User: The target is a DUF507 domain-containing protein from Acidobacteriota, possibly just one domain of it. The binder is an antibody Fv.

Target sequence: MQFQREYVAYMAKQVLKRLTDDGLITFEQPDYVIEVINQVMLEELSVEDRINDEVRKILEEHGNQMKELGASYEDAFKAIKKELVRQRKVIL

Starting design: VH: QVQLVQSGAEVKKPGSSVKVSCKASGGSPGLAIISWVRQAPGQGLEYLGEVLPILEKTNYNKKFKGRVTITADKSTSTAYMELSSLRSEDTAVYYCARLDYIATPSGKIPEYWGQGTMVTVSS VL: DVVMTQSPLSLPVTLGQPASISCRSSQSLLSSDGYTHLNWFQQRPGQSPRRLIYKASNRASGVPDRFSGSGSGTDFTLKISRVEAEDVGVYYCMQDLHSPRTFGQGTKLEIK

Where does the antibody sit?

Expert: On a mostly helical surface, where the target's nonpolar I58, M66, L69, A79, I80 and L84 lie among polar residues such as E61, H62, N64, Q65 and E68. Antibody residues are marked heavy or light, and numbering is sequential along each chain. The structures and binding effects here are all model predictions, so experiments might show something different. Each round tests a substitution against the reference, the best design so far.

User: Which binds more strongly, heavy K57->M or the starting design?

Expert: The starting design, by a wide predicted margin, so it remains the reference. Heavy K57 in CDR-H2 rests against the target's L69 and G70. Methionine keeps a long chain and removes the charge, but the variant cannot be placed reliably, leaving the cause unclear.

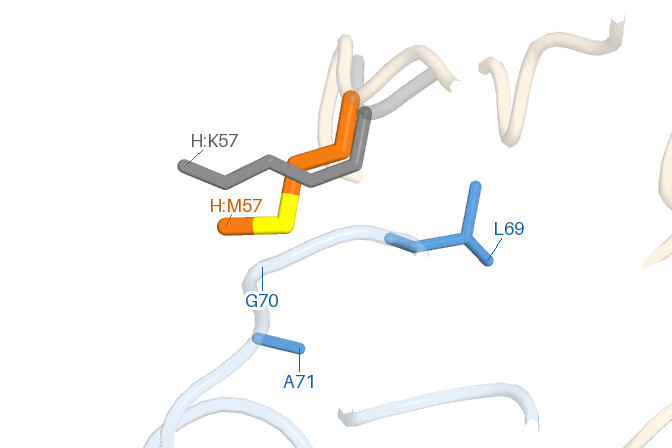
Heavy K57->M near target L69, G70 and A71, with the old side chain gray, the new one orange and target residues blue. Only one of the repeated predictions is pictured each time, with dashes for its possible hydrogen bonds; a bond that most other predictions lack is treated as absent in the text.

User: What is the expected affinity change for heavy Y101->R?

Expert: A predicted decrease, so tyrosine stays. In CDR-H3, heavy Y101 lies against the target's I58, H62 and M66 and hydrogen-bonds to Q65. Arginine finds no lasting contact, and heavy I102 loses target L84. A flexible, charged side chain probably suits this largely nonpolar patch poorly.

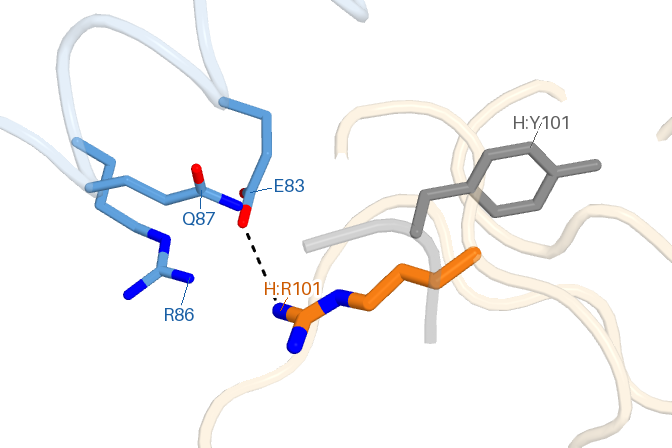
Heavy Y101->R, with the old binder laid onto the new pose, beside target E83, R86 and Q87.

User: What would you expect heavy L55->F to do to binding, if anything?

Expert: Probably weaken it, according to the prediction, so leucine stays. Heavy L55 in CDR-H2 fits against the target's D75, A76 and A79. A rigid ring may be too bulky there, though the variant's pose is too uncertain to confirm that.

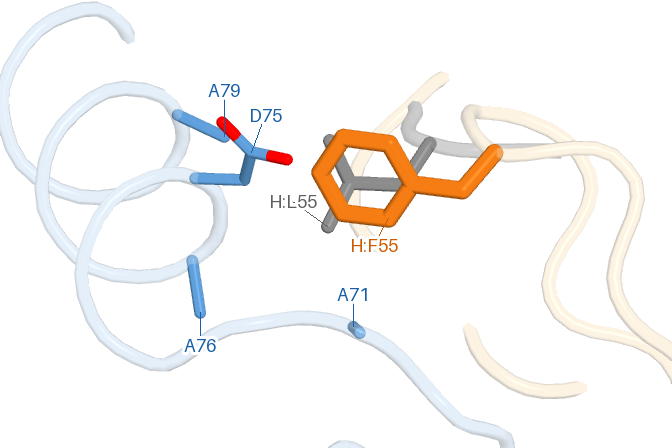
Heavy L55->F beside target A71, D75, A76 and A79.

User: Is heavy N59->R going to bind worse?

Expert: Yes, it is predicted to, and it is dropped. Heavy N59 in CDR-H2 only grazes the target's E68 and L69, whereas arginine lies against E68 and forms a salt bridge. That looks favorable, so the contacts do not explain the loss. In general, an exposed salt bridge may not repay the cost of shedding water.

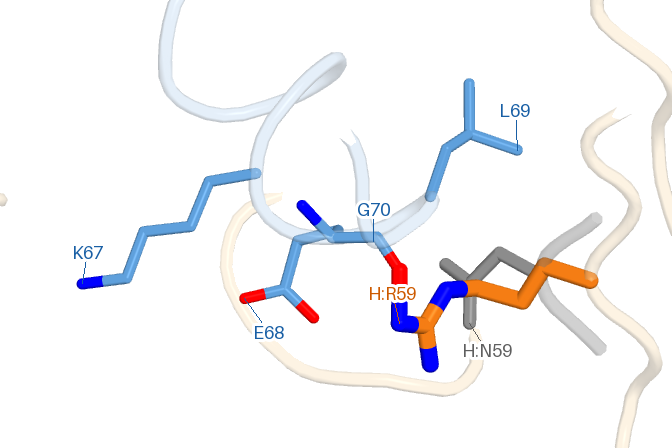
Heavy N59->R beside target K67, E68, L69 and G70.

User: How does heavy I109->Y rank against the reference?

Expert: The variant is predicted to bind more strongly and becomes the reference. Heavy I109 in CDR-H3 hardly reaches the target's H62, while tyrosine spans I58, E61 and H62. The larger ring plausibly covers helix surface that isoleucine leaves open. Elsewhere, heavy L31 gains target L84 and heavy I54 gains target I80, though some contacts with target L69, G70 and D75 lapse.

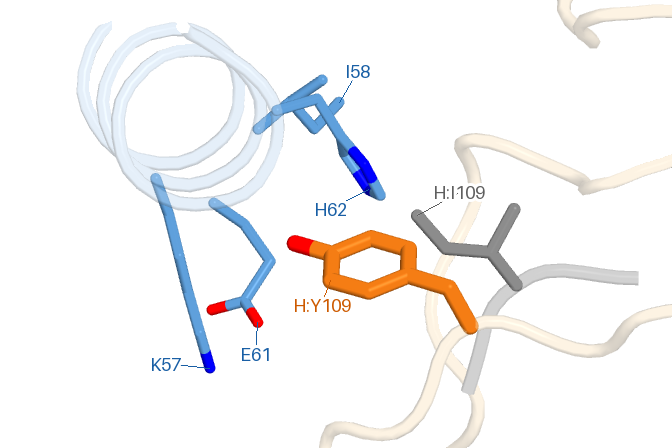
Heavy I109->Y beside target K57, I58, E61 and H62.

User: What affinity change is expected from light K55->N?

Expert: A computed decrease, so lysine stays. Light K55 in CDR-L2 holds the target's E61 through both a salt bridge and a hydrogen bond to its backbone. Asparagine keeps neither, probably because it is neutral and too short. Light Y35 picks up contact with that glutamate, apparently without compensating.

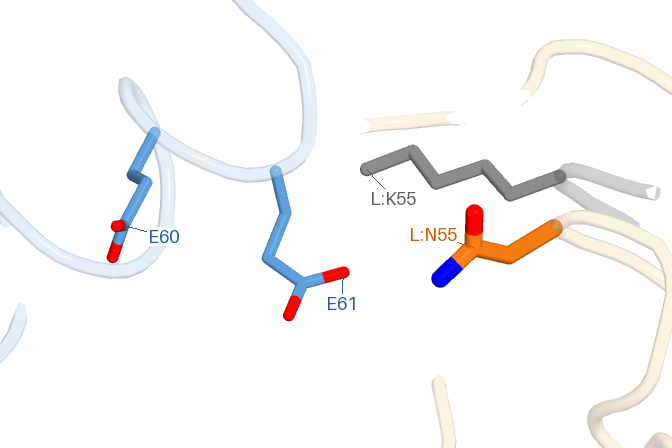
Light K55->N beside target E60 and E61.

User: What might heavy I54->L do to binding strength?

Expert: Probably nothing, as modelled, so the reference stands. Both side chains touch the target's A79 and I80 from CDR-H2, and leucine also reaches E83. This spot seems to accept either shape of medium-sized nonpolar residue.

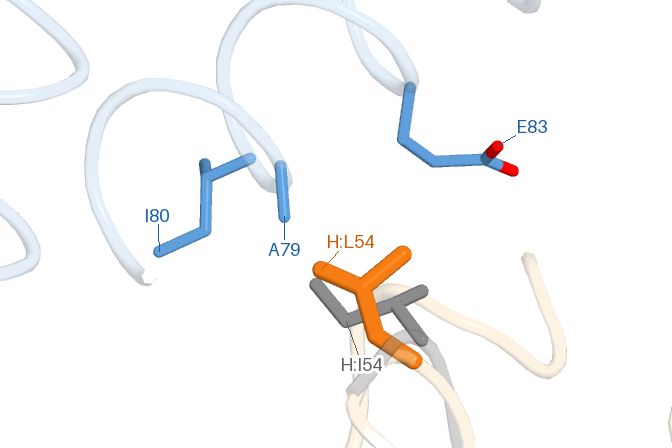
Heavy I54->L beside target A79, I80 and E83.

User: Does heavy T58->M bind worse?

Expert: No, about equally in the prediction, and it is not carried forward. Threonine and methionine alike only skim the target's L69, so this CDR-H2 side chain probably contributes little. A new contact between light H37 and target N64 brings no evident benefit.

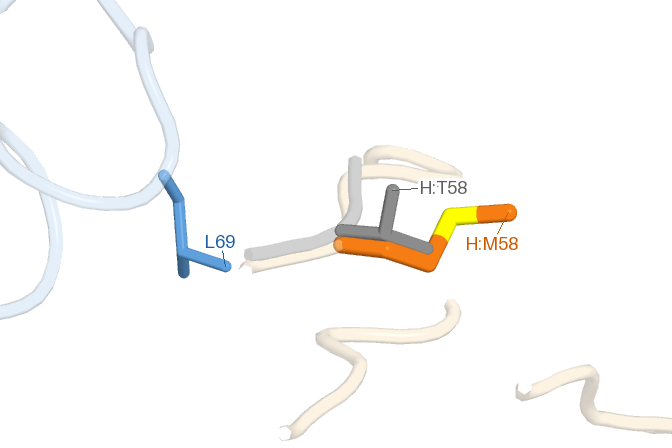
Heavy T58->M beside target L69.

User: Which binds more strongly, heavy L55->W or the reference?

Expert: The reference is predicted to be far stronger and stays. Here heavy L55 sits against the target's A76 and A79, while the tryptophan variant has no dependable pose. With phenylalanine also unfavorable, the likely explanation is that the loop lies too close to these small alanines to fit an aromatic ring.

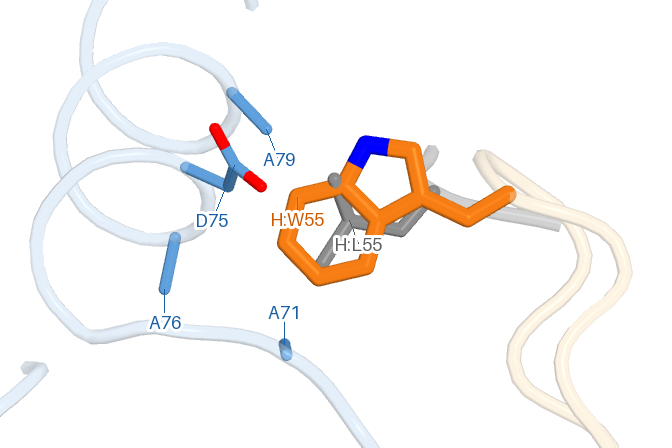
Heavy L55->W beside target A71, D75, A76 and A79.

User: What is the expected affinity change for light S99->R?

Expert: None to speak of is predicted, so serine stays. Light S99 in CDR-L3 scarcely meets the target's E68. Arginine leans on it and hydrogen-bonds to its backbone, while light R101 gains a salt bridge to it. The cost of immobilizing long, hydrated side chains may cancel these gains.

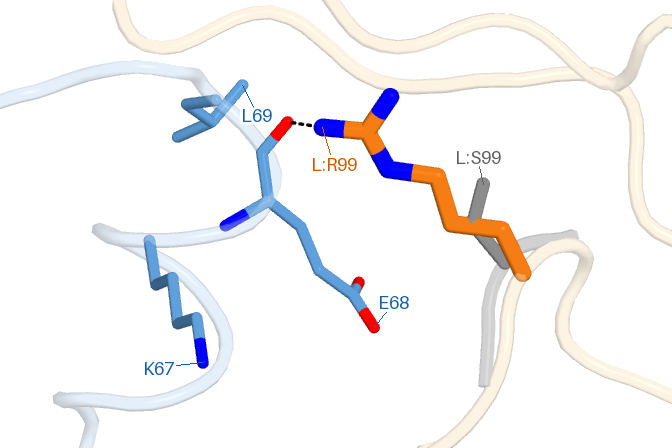
Light S99->R beside target K67, E68 and L69.

User: How would you expect heavy S28->N to affect binding?

Expert: The prediction is weaker binding, so serine stays. In the current reference, heavy S28 in CDR-H1 hydrogen-bonds to the target's Q87. Asparagine touches Q87 without that bond, and the pose shifts, taking heavy Y101 off target I58 and H62. The small hydroxyl side chain may help set the docking position.

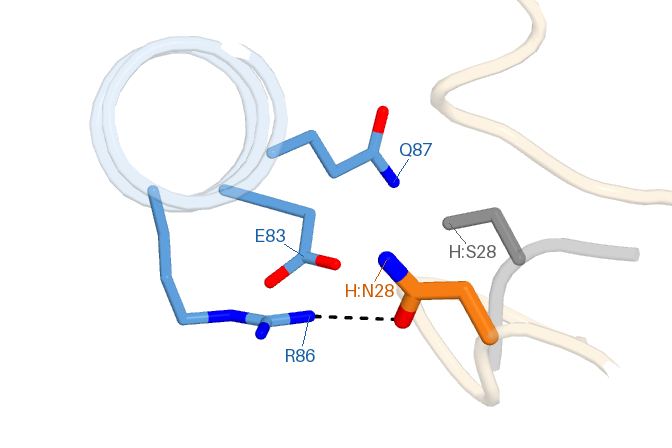
Heavy S28->N beside target E83, R86 and Q87.

User: Is heavy N59->D going to bind worse?

Expert: No, predicted binding is about equal, and the reference is unchanged. Heavy N59 now rests on the target's E68, so aspartate brings two negative charges together. Light R101 gains a salt bridge to that glutamate, perhaps offsetting the repulsion. Simple charge matching explains neither this result nor the earlier one for arginine.

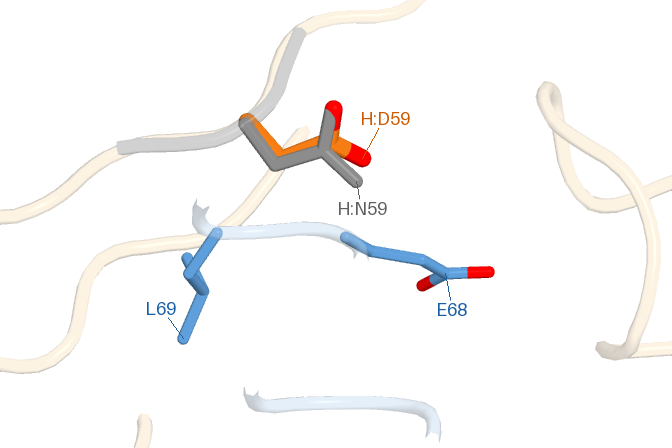
Heavy N59->D beside target E68 and L69.

User: Rank heavy L52->E against the reference.

Expert: The reference binds more strongly in the model and is kept. Heavy L52 in CDR-H2 nestles against the target's M66 and L69. Glutamate touches the same pair, but burying a charge against nonpolar side chains is probably costly. Nearby, heavy I54 loses target I80 and heavy L55 loses target A79.

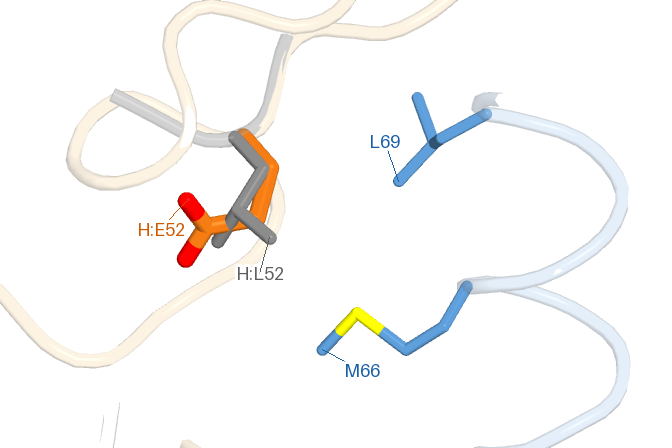
Heavy L52->E beside target M66 and L69.

User: What affinity change is expected for heavy Y101->L?

Expert: A predicted increase, making this the reference, with heavy Y109 retained. Leucine keeps tyrosine's contacts with the target's I58 and H62 but gives up M66 and the hydrogen bond to Q65. Heavy K57 regains target G70, and heavy E50 no longer sits close to the like-charged target E68. A compact nonpolar side chain may let the whole interface settle better.

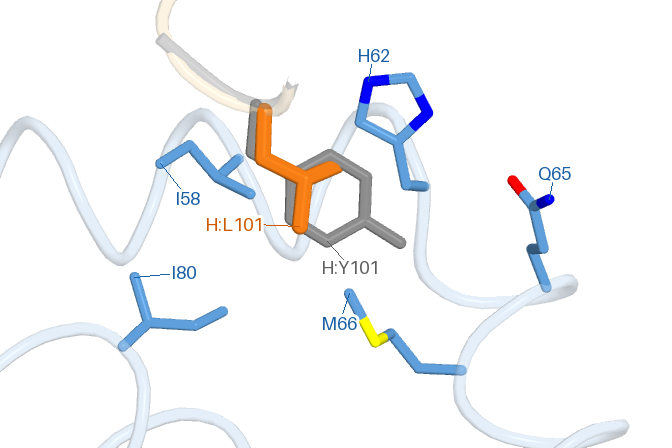
Heavy Y101->L beside target I58, H62, Q65, M66 and I80.

User: What would heavy L101->A do to binding, if anything?

Expert: It is expected to weaken it greatly, so leucine stays. Alanine loses hold of the target's I58 and H62, the pose moves, and contacts from heavy P29 to target Q87 and heavy L31 to target L84 disappear. A methyl group seems too small to anchor the loop.

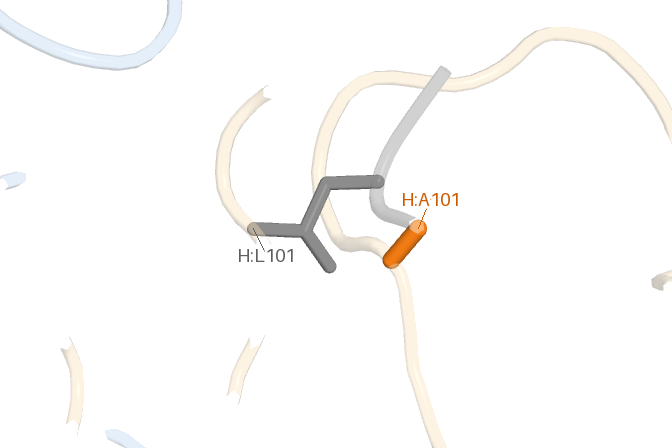
Heavy L101->A, with the old binder laid onto the new pose and no target residue close enough to draw.

User: Does heavy L101->M bind worse?

Expert: Yes, worse as predicted, and it is set aside. Methionine keeps the target's I58 and H62 and adds M66, but heavy Y109 loses target I58 and heavy E50 again approaches target E68. Leucine's shorter, branched shape may matter as well as its nonpolar character.

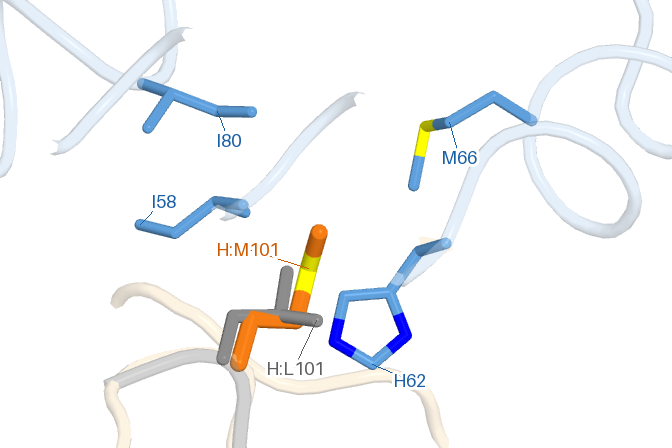
Heavy L101->M beside target I58, H62, M66 and I80.

User: Which is stronger, light H37->Y or the reference?

Expert: Neither; their predicted binding is equivalent, so histidine stays. Either ring in CDR-L1 lies against the target's N64, and tyrosine's extra size finds no new partner.

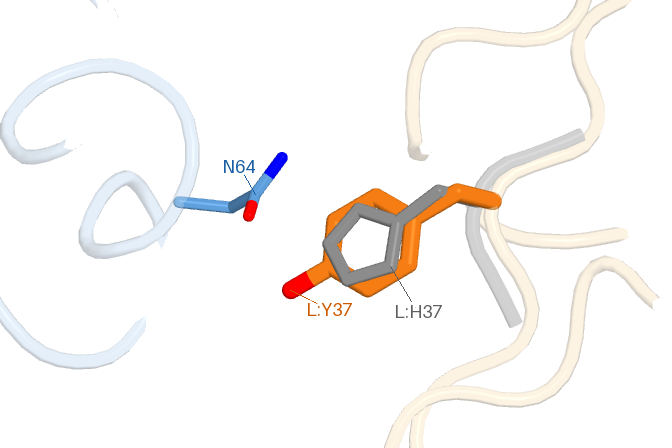
Light H37->Y beside target N64.

User: What is the expected affinity change for heavy L99->D?

Expert: A modelled decrease, so the reference holds. Heavy L99 in CDR-H3 touches the target's H62, while aspartate makes no stable contact. Heavy Y109 gains a hydrogen bond to target E61 but loses target I58. The bond from light Y35 to target E60 and the salt bridge from light K55 also go, suggesting that leucine supports the surrounding interface.

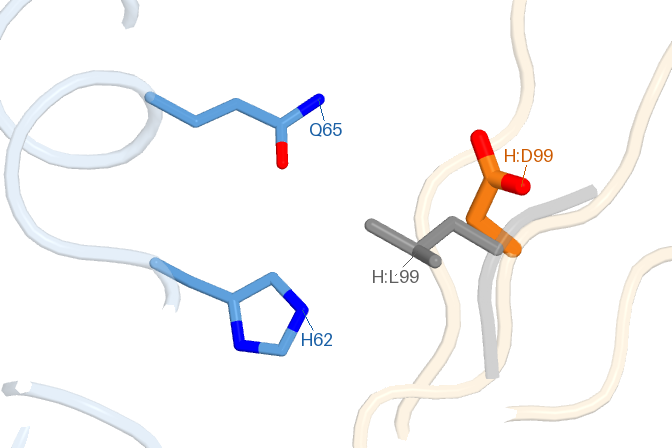
Heavy L99->D beside target H62 and Q65.

User: Which design comes out best overall?

Expert: The one carrying heavy I109->Y and heavy Y101->L. It is predicted to bind far better than the start, with moderate confidence in the modelled interface.

Final design: VH: QVQLVQSGAEVKKPGSSVKVSCKASGGSPGLAIISWVRQAPGQGLEYLGEVLPILEKTNYNKKFKGRVTITADKSTSTAYMELSSLRSEDTAVYYCARLDLIATPSGKYPEYWGQGTMVTVSS VL: DVVMTQSPLSLPVTLGQPASISCRSSQSLLSSDGYTHLNWFQQRPGQSPRRLIYKASNRASGVPDRFSGSGSGTDFTLKISRVEAEDVGVYYCMQDLHSPRTFGQGTKLEIK

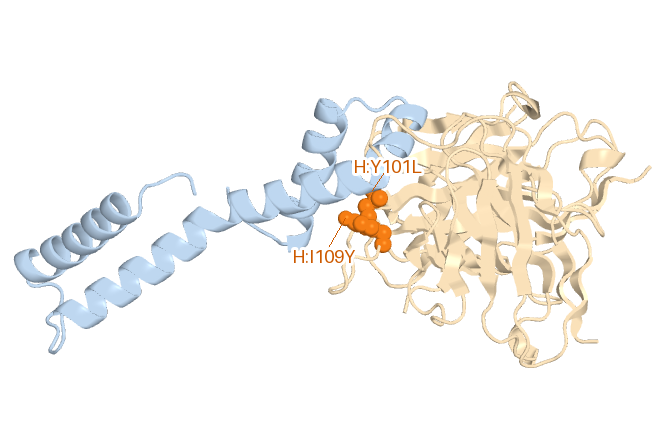
The whole final complex, with the target pale blue, the binder pale orange and the side chains from heavy Y101->L and I109->Y as orange spheres.

User: What does this target want from a binder?

Expert: The predictions favor well-fitted cover of the target's I58 and H62 by CDR-H3: leucine at heavy 101, tyrosine at heavy 109 and a supporting leucine at heavy 99. In CDR-H2, they favor medium-sized nonpolar residues, with heavy L52 on target M66 and L69, heavy L55 on target A76 and A79, and isoleucine or leucine at heavy 54. Around these, they favor keeping light K55 for target E61, along with heavy K57 and the small heavy S28.

They disfavor aromatic rings at heavy 55, acidic replacements at heavy 52 or 99, and tiny, charged or long flexible side chains at heavy 101. Arginine placed near target E68 brings no predicted gain at light 99 and a loss at heavy 59. On this surface, fit appears to count for more than added contacts.